# A nanobody against a DUF1292 protein from Clostridiaceae

A tyrosine sits on a strand near the N terminus of our target, a DUF1292 domain-containing protein from Clostridiaceae. Two loops of a 120-residue nanobody meet over its ring.

Target sequence: MKDKIYSFRNENGDLLSYIVKEQLSVNSNDYIIMTPEKNKSKIEVYKYNYDEDNEALELVDDEKTIKMLKTISKVM

Starting nanobody: DVQLVESGGGLVQAGGSLGLSCAASGTDFLSIKMGWYRQAPGKQREMVATSNLFGKTNYADSAKGRFTISRDNAKNTVYLQMNSLKPEDTAVYYCNYKVYTEDGDLRDYWGQGTQVTVSS

Co-folded model of the target and the binder:
């Protein structure tokens, strides 16, 4: 099946569009591993937060979290 | 253009079960939230169940314990399993698909609806 696209607004109100590579749930945290549509050579990880119909995606840049996700991910 | 196709409606006896499905086609976008709404004759459309990107659910009080929503992101499809059906569940059931468009607007897409009739 074709890759799916996820669009969301960041905390600054900017609309971002990413190609979704993998969704992971680890230790009660939800993560999306995605490639920016504008830069397909990069893989980025976002933490997905959802409360009362409001989503908030946080870019993950913590080295420990990235290393942990690499041991589990099929695409990193 | 986004098209939503519902299926699974029909006539069923009280106490019975039906499974509904709704597939979104014409788009590669994943929905922020997909859901089921219903409208009985002479009543306003009401939410039945919703599911977010990761499958977190929200149910109307009338559906809790009897209905189960689920979602398959790879197929862009949402399901509603309805058990212990009552005549009061008789309605047209609509699926809903919520997504940001390239213009940055949050849009709702609706299916044409599928009739569910529960006889006593």
């Amino acid at each position: 099946m074709k890759d799916k696209i996820y669009s969301f607004r960041n905390e600054n109100g900017d609309l971002l569009s990413y190609i979704v590579k993998e969704q992971l749930s680890v230790n009660s945290n939800d993560y999306i591993i995605m490639t920016p549509e504008k830069n397909k050579s990069k893989i980025e990880v976002y933490k997905y937060n959802y409360d009362e119909d409001n989503e908030a995606l946080e870019l993950v840049d913590d080295e420990k979290t990235i290393k942990m996700l690499k041991t589990i991910s099929k695409v990193m | 253009d986004v098209q939503l196709v519902e299926s699974g409606g029909g006539l069923v006896q009280a106490g019975g079960s039906l499974g509904l499905s709704c597939a979104a086609s014409g788009t590669d976008f994943l929905s922020i939230k997909m859901g089921w709404y219903r409208q009985a004759p002479g009543k306003q459309r009401e939410m039945v169940a919703t599911s977010n990107l990761f499958g977190k659910t929200n149910y109307a009080d009338s559906a809790k314990g009897r209905f189960t929503i689920s979602r398959d992101n790879a197929k862009n499809t949402v399901y509603l399993q309805m058990n212990s059906l009552k005549p009061e569940d008789t309605a047209v059931y609509y699926c809903n698909y919520k997504v940001y468009t390239e213009d940055g607007d949050l849009r709702d897409y609706w299916g044409q609806g599928t009739q569910v009739t529960v006889s006593s």

Every structure and binding effect described here comes from prediction, and none from measurement. Numbering runs sequentially along each chain, without an antibody scheme.

That tyrosine is the target's Y6. The binder's CDR1 lies along its strand, making backbone hydrogen bonds to target I5. CDR2 reaches from Y6 across target Q23, D30, I32 and Y48, while CDR3 covers target S7 to R9 and L15. Each mutant is made from the best design so far and compared with it.

## The first strand and the neighbouring sheet

Were the binder to carry L30R in CDR1 and Y100L in CDR3, how would it fare? Likely far worse than the starting design. L30 packs against target K4, Y6 and V20, and Y100 covers target S7, F8, R9 and L15. The mutant has no reliable predicted position on the target. A positive charge beside K4 and the loss of a broad ring could each be costly, but we cannot separate them.

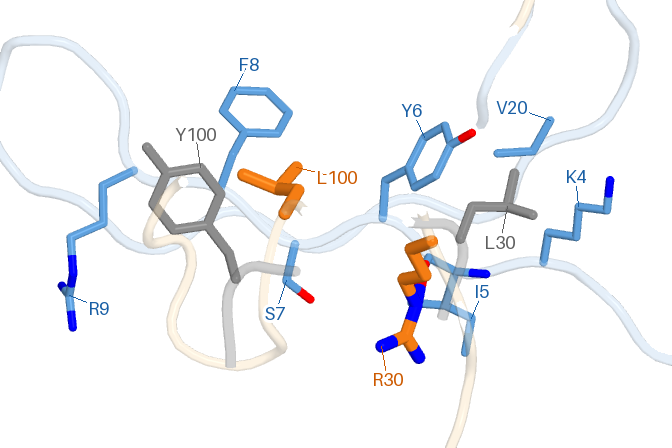
L30R and Y100L near target K4, Y6, F8 and R9, with old side chains gray, new ones orange and target residues blue. Dashes in these pictures mark polar contacts in a single prediction; the discussion ignores those that don't recur across predictions.

Does F54K, in CDR2, make the binder hold more tightly or more loosely? Far more loosely, the prediction says. F54 lies against target Q23, D30, Y31, I32 and Y48, whereas the lysine mutant cannot be placed with confidence. Even with an aspartate nearby, a flexible charged chain seems a poor substitute for a flat ring.

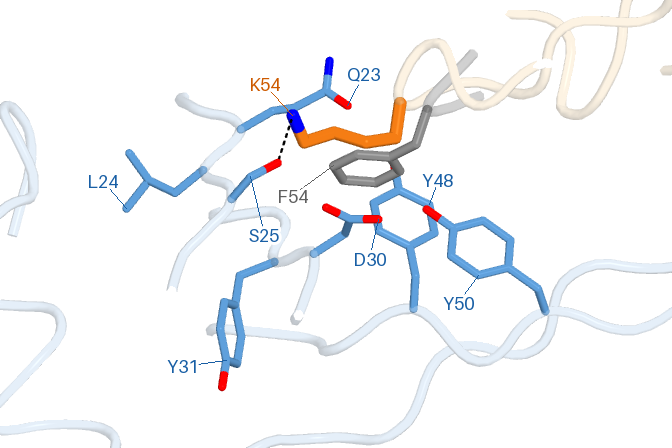
F54K beside target Q23, D30, Y31 and Y48.

Is complex formation favoured or disfavoured by F54Y? It is predicted to be disfavoured. Tyrosine keeps most of the ring's packing, but trades contact with target Y31 for a hydrogen bond to that residue's backbone. Perhaps the bond does not repay the cost of taking the hydroxyl out of water.

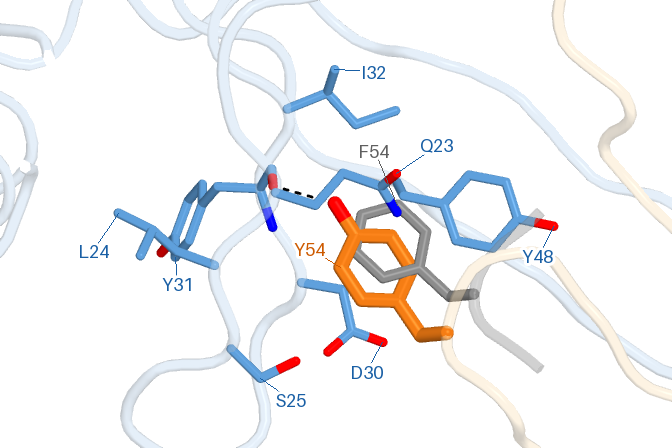
F54Y among target Q23, D30, Y31, I32 and Y48.

Would you keep the binder's I32F mutation, in CDR1, or drop it? Keep it, since predicted binding improves. Isoleucine touches only target Y6, while phenylalanine also reaches target E55. The larger side chain plausibly covers surface that was unused. This mutant becomes the best design so far.

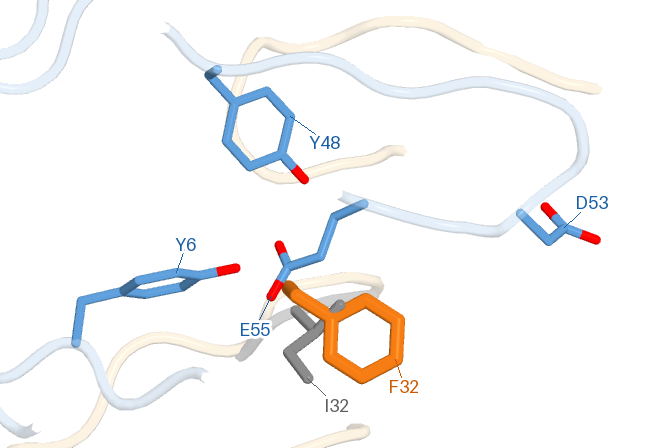
Binder I32F near target Y6, D53 and E55.

How would the binder fare with F29Q in CDR1? Likely worse than the best design so far. F29 rests on target I5 and S7. Glutamine stays against I5 and hydrogen bonds to S7, but binder D28 loses its packing on I5, and Y100 its packing on target L15. The new bond apparently fails to cover those losses, so F29 stays.

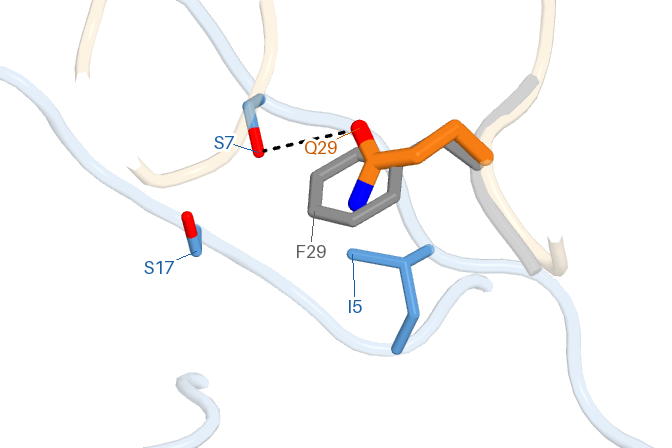
F29Q beside target I5 and S7.

## Where CDR1 and CDR2 meet around target Y6

With N52Q and L53A together in CDR2, is binding tighter or looser? It is computed to be far looser. Binder residue 52 moves from target Y50 to E55. L53 touches target Y6, Q23 and Y48, and its backbone hydrogen bonds to Q23, but alanine retains only Y6. Binder F54 picks up contacts with Y6 and V20, as though the loop were shifting into a vacancy, although either mutation could be responsible.

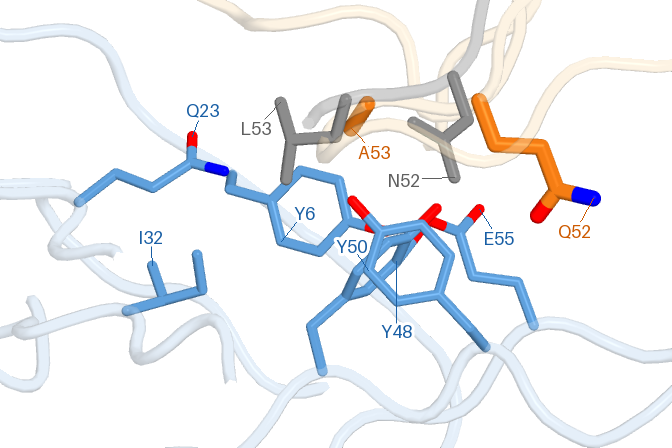
N52Q and L53A near target Y6, Q23, Y48, Y50 and E55.

Does L53M, on its own, favour the complex? The prediction strongly disfavours it. Methionine keeps target Y6, Y48 and the backbone bond to Q23, and exchanges packing on Q23 for target I32. Elsewhere, binder F32 loses Y6, and F29 and Y100 both lose target S7. Greasiness is apparently not enough, and leucine's shape may help seat the neighbouring loops.

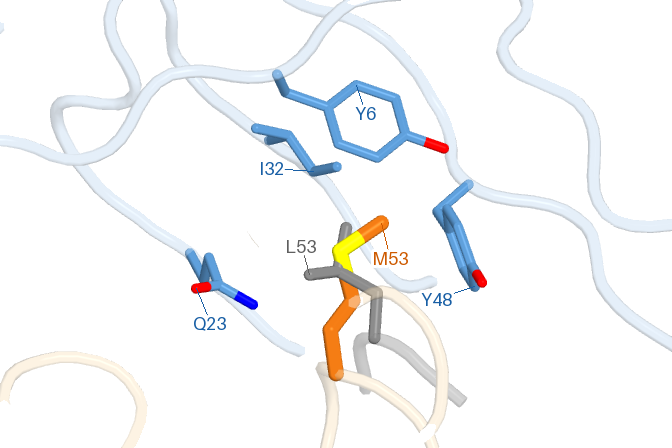
L53M among target Y6, Q23, I32 and Y48.

Should we keep L30E or drop it? Drop it, because predicted binding suffers badly. Leucine packs on target K4 and Y6 while pairing its backbone with I5, and with glutamate no convincing complex emerges. You might expect an acid to welcome K4, but a charge against the face of Y6 may cost more than that attraction offers.

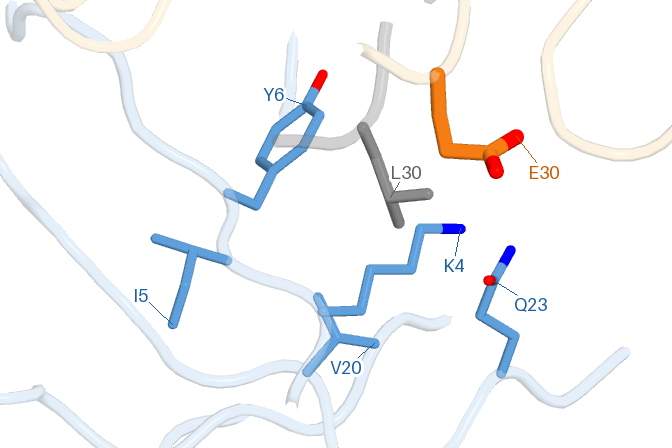
L30E near target K4, I5, Y6 and V20.

Suppose the binder carried F54M: how would it do? Likely far worse. Methionine reaches the same target residues as phenylalanine except Y31. Some contacts appear elsewhere, but binder L30 loses target Y6 and F32 loses E55. Taken with lysine and tyrosine, this suggests a preference for a rigid, wholly nonpolar ring.

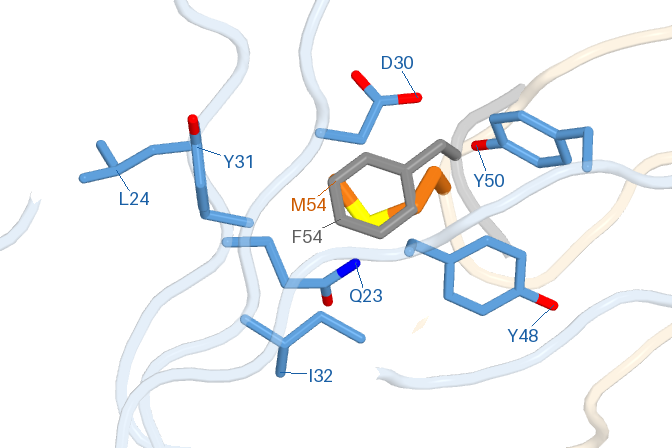
F54M among target Q23, D30, Y31, I32 and Y48.

Would L30F tighten or loosen the hold? It is expected to loosen it greatly. Leucine's contacts with target K4, I5 and Y6 give way to a complex too uncertain to interpret. Since phenylalanine is also nonpolar, we may suspect that its bulk interferes with the close approach of the two backbones.

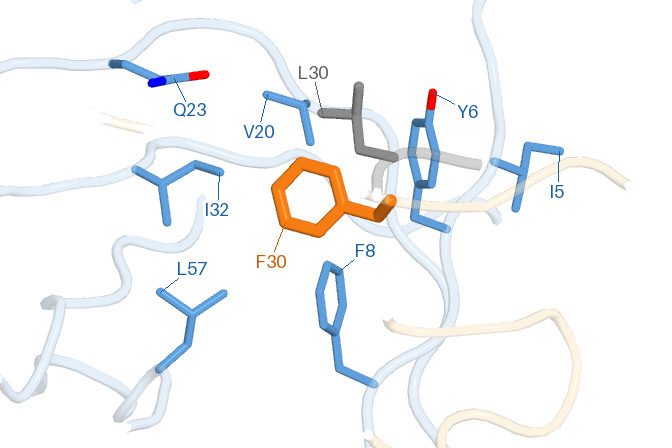
L30F near target I5, Y6, F8 and V20.

Is the complex favoured when N52Y and L53I come together? It is strongly disfavoured in the prediction. Tyrosine leaves target Y50 and only grazes Y48 and E55. Isoleucine retains Y6 but loses Y48 and Q23, and the salt bridge from binder K33 to target D53 disappears. The large ring, the branch nearer the backbone, or both may unseat the loop.

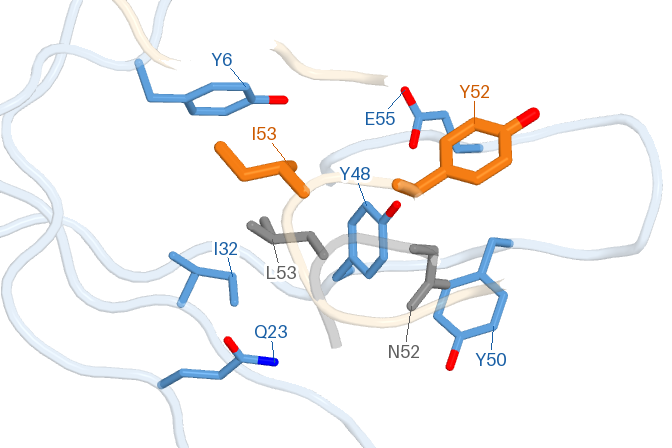
N52Y and L53I near target Y6, Q23, Y48, Y50 and E55.

## The acidic edge and the adjoining CDR2 site

Is F32R a mutation to keep? Yes, binding is predicted to improve. Arginine preserves phenylalanine's packing on target Y6 and E55 and adds a hydrogen bond to the backbone of target D53, while binder Y100 gains contact with F8. Its long stem can lie against a ring and deliver a positive tip to an acidic patch, which probably explains the gain. R32 is carried forward.

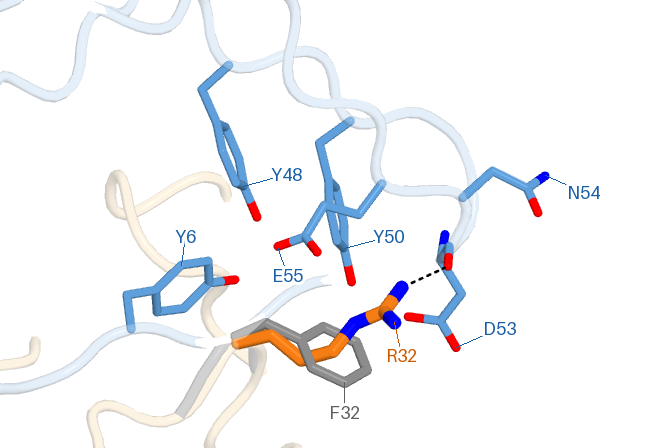
F32R beside target Y6, D53 and E55.

What if the binder also carried N52R? It would likely fare worse than the best design so far. Like asparagine, arginine touches target Y50. It adds salt bridges to target D53 and E55 and a hydrogen bond to the D53 backbone, yet binder L53 loses its backbone bond to Q23. That loss, or crowding of positive charge with binder R32 and K33, may outweigh the additions.

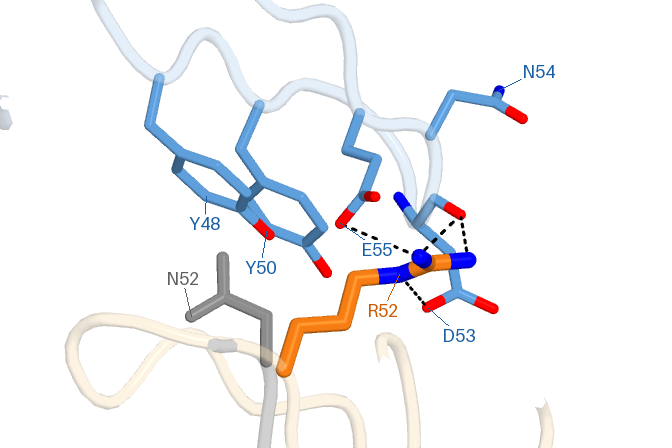
N52R near target Y50, D53 and E55.

Does the L53T mutant bind more tightly or more loosely? Much more loosely, by prediction. Threonine holds on to target Y6 but gives up Y48 and the backbone bond to Q23. Binder N52 also loses target Y50, and F54 loses target D30. A short polar side chain seems unable to span the space that leucine fills.

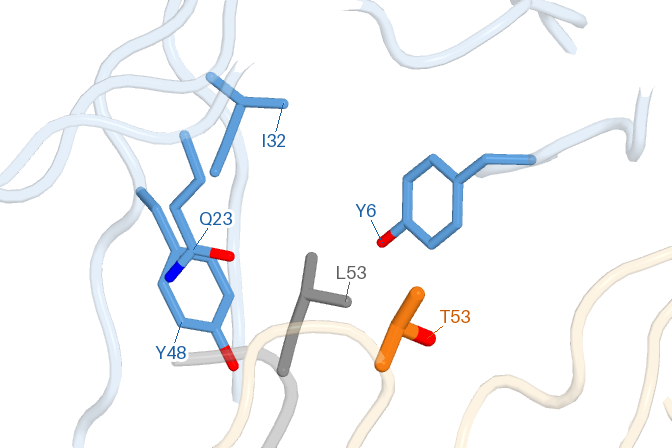
L53T among target Y6, Q23, I32 and Y48.

## The flanks of the site and the paired backbones

Do F29Q and the CDR2 mutation K56R together favour or disfavour the complex? They are predicted to favour it. Residue 29 keeps target I5 but loses S7, and binder L30 loses Y6. Where K56 only brushes target Y50, R56 forms a salt bridge with target D30. Since F29Q alone was predicted to hurt, that bridge is the likelier source of the gain. However, the earlier mutant lacked R32, and K56R is never tried alone. Both mutations are carried forward.

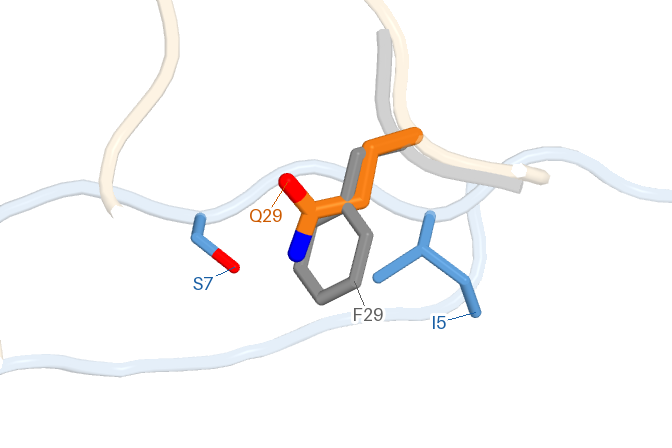
The F29Q mutation of this pair, beside target I5 and S7.

Would you keep L30Y or drop it? Drop it, as modelled binding falls sharply. In this background leucine packs only on target K4. Tyrosine adds Y6 and V20 and preserves the backbone bond to I5, while binder D28 loses a salt bridge to target K2. These contacts do not readily explain so large a fall, though phenylalanine also did badly here.

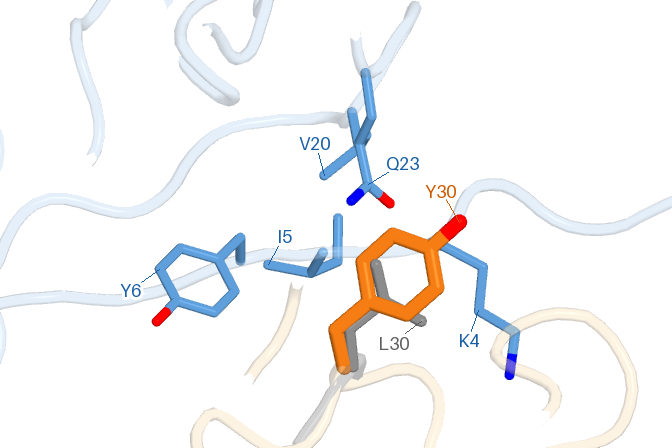
L30Y among target K4, I5, Y6 and V20.

## The whole interface

The best design overall differs from the start by F29Q, I32R (reached through phenylalanine) and K56R. It is predicted to bind far better than the starting nanobody, and its interface is modelled with confidence.

Final sequence: DVQLVESGGGLVQAGGSLGLSCAASGTDQLSRKMGWYRQAPGKQREMVATSNLFGRTNYADSAKGRFTISRDNAKNTVYLQMNSLKPEDTAVYYCNYKVYTEDGDLRDYWGQGTQVTVSS

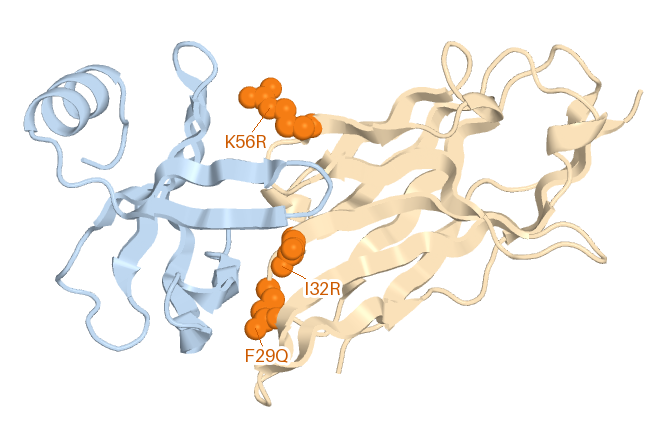
The final complex, with the target pale blue, the binder pale orange and the side chains that differ from the start as orange spheres.

So what does this target want? The predictions favour a closely fitted nonpolar centre: binder L53 against target Y6, I32 and Y48, and binder F54 between target Q23, D30, Y31 and Y48. They also favour leucine at binder position 30, where CDR1 pairs with the target's first strand. Binder Y100 covers the continuation of that strand, though its importance is not tested separately.

At the acidic edges, the predictions favour long, positive side chains. In the final model, binder R32 lies on target Y6 and forms a salt bridge with E55, K33 pairs with target D53, and R56 pairs with target D30. The evidence is direct for R32 and indirect for R56, while Q29 may simply be tolerated.

The predictions argue against charges or aromatic rings at binder position 30, against even similar substitutes for L53 and F54, and against enlarging N52. Here, an extra hydrogen bond or salt bridge appears to help only when the central fit survives.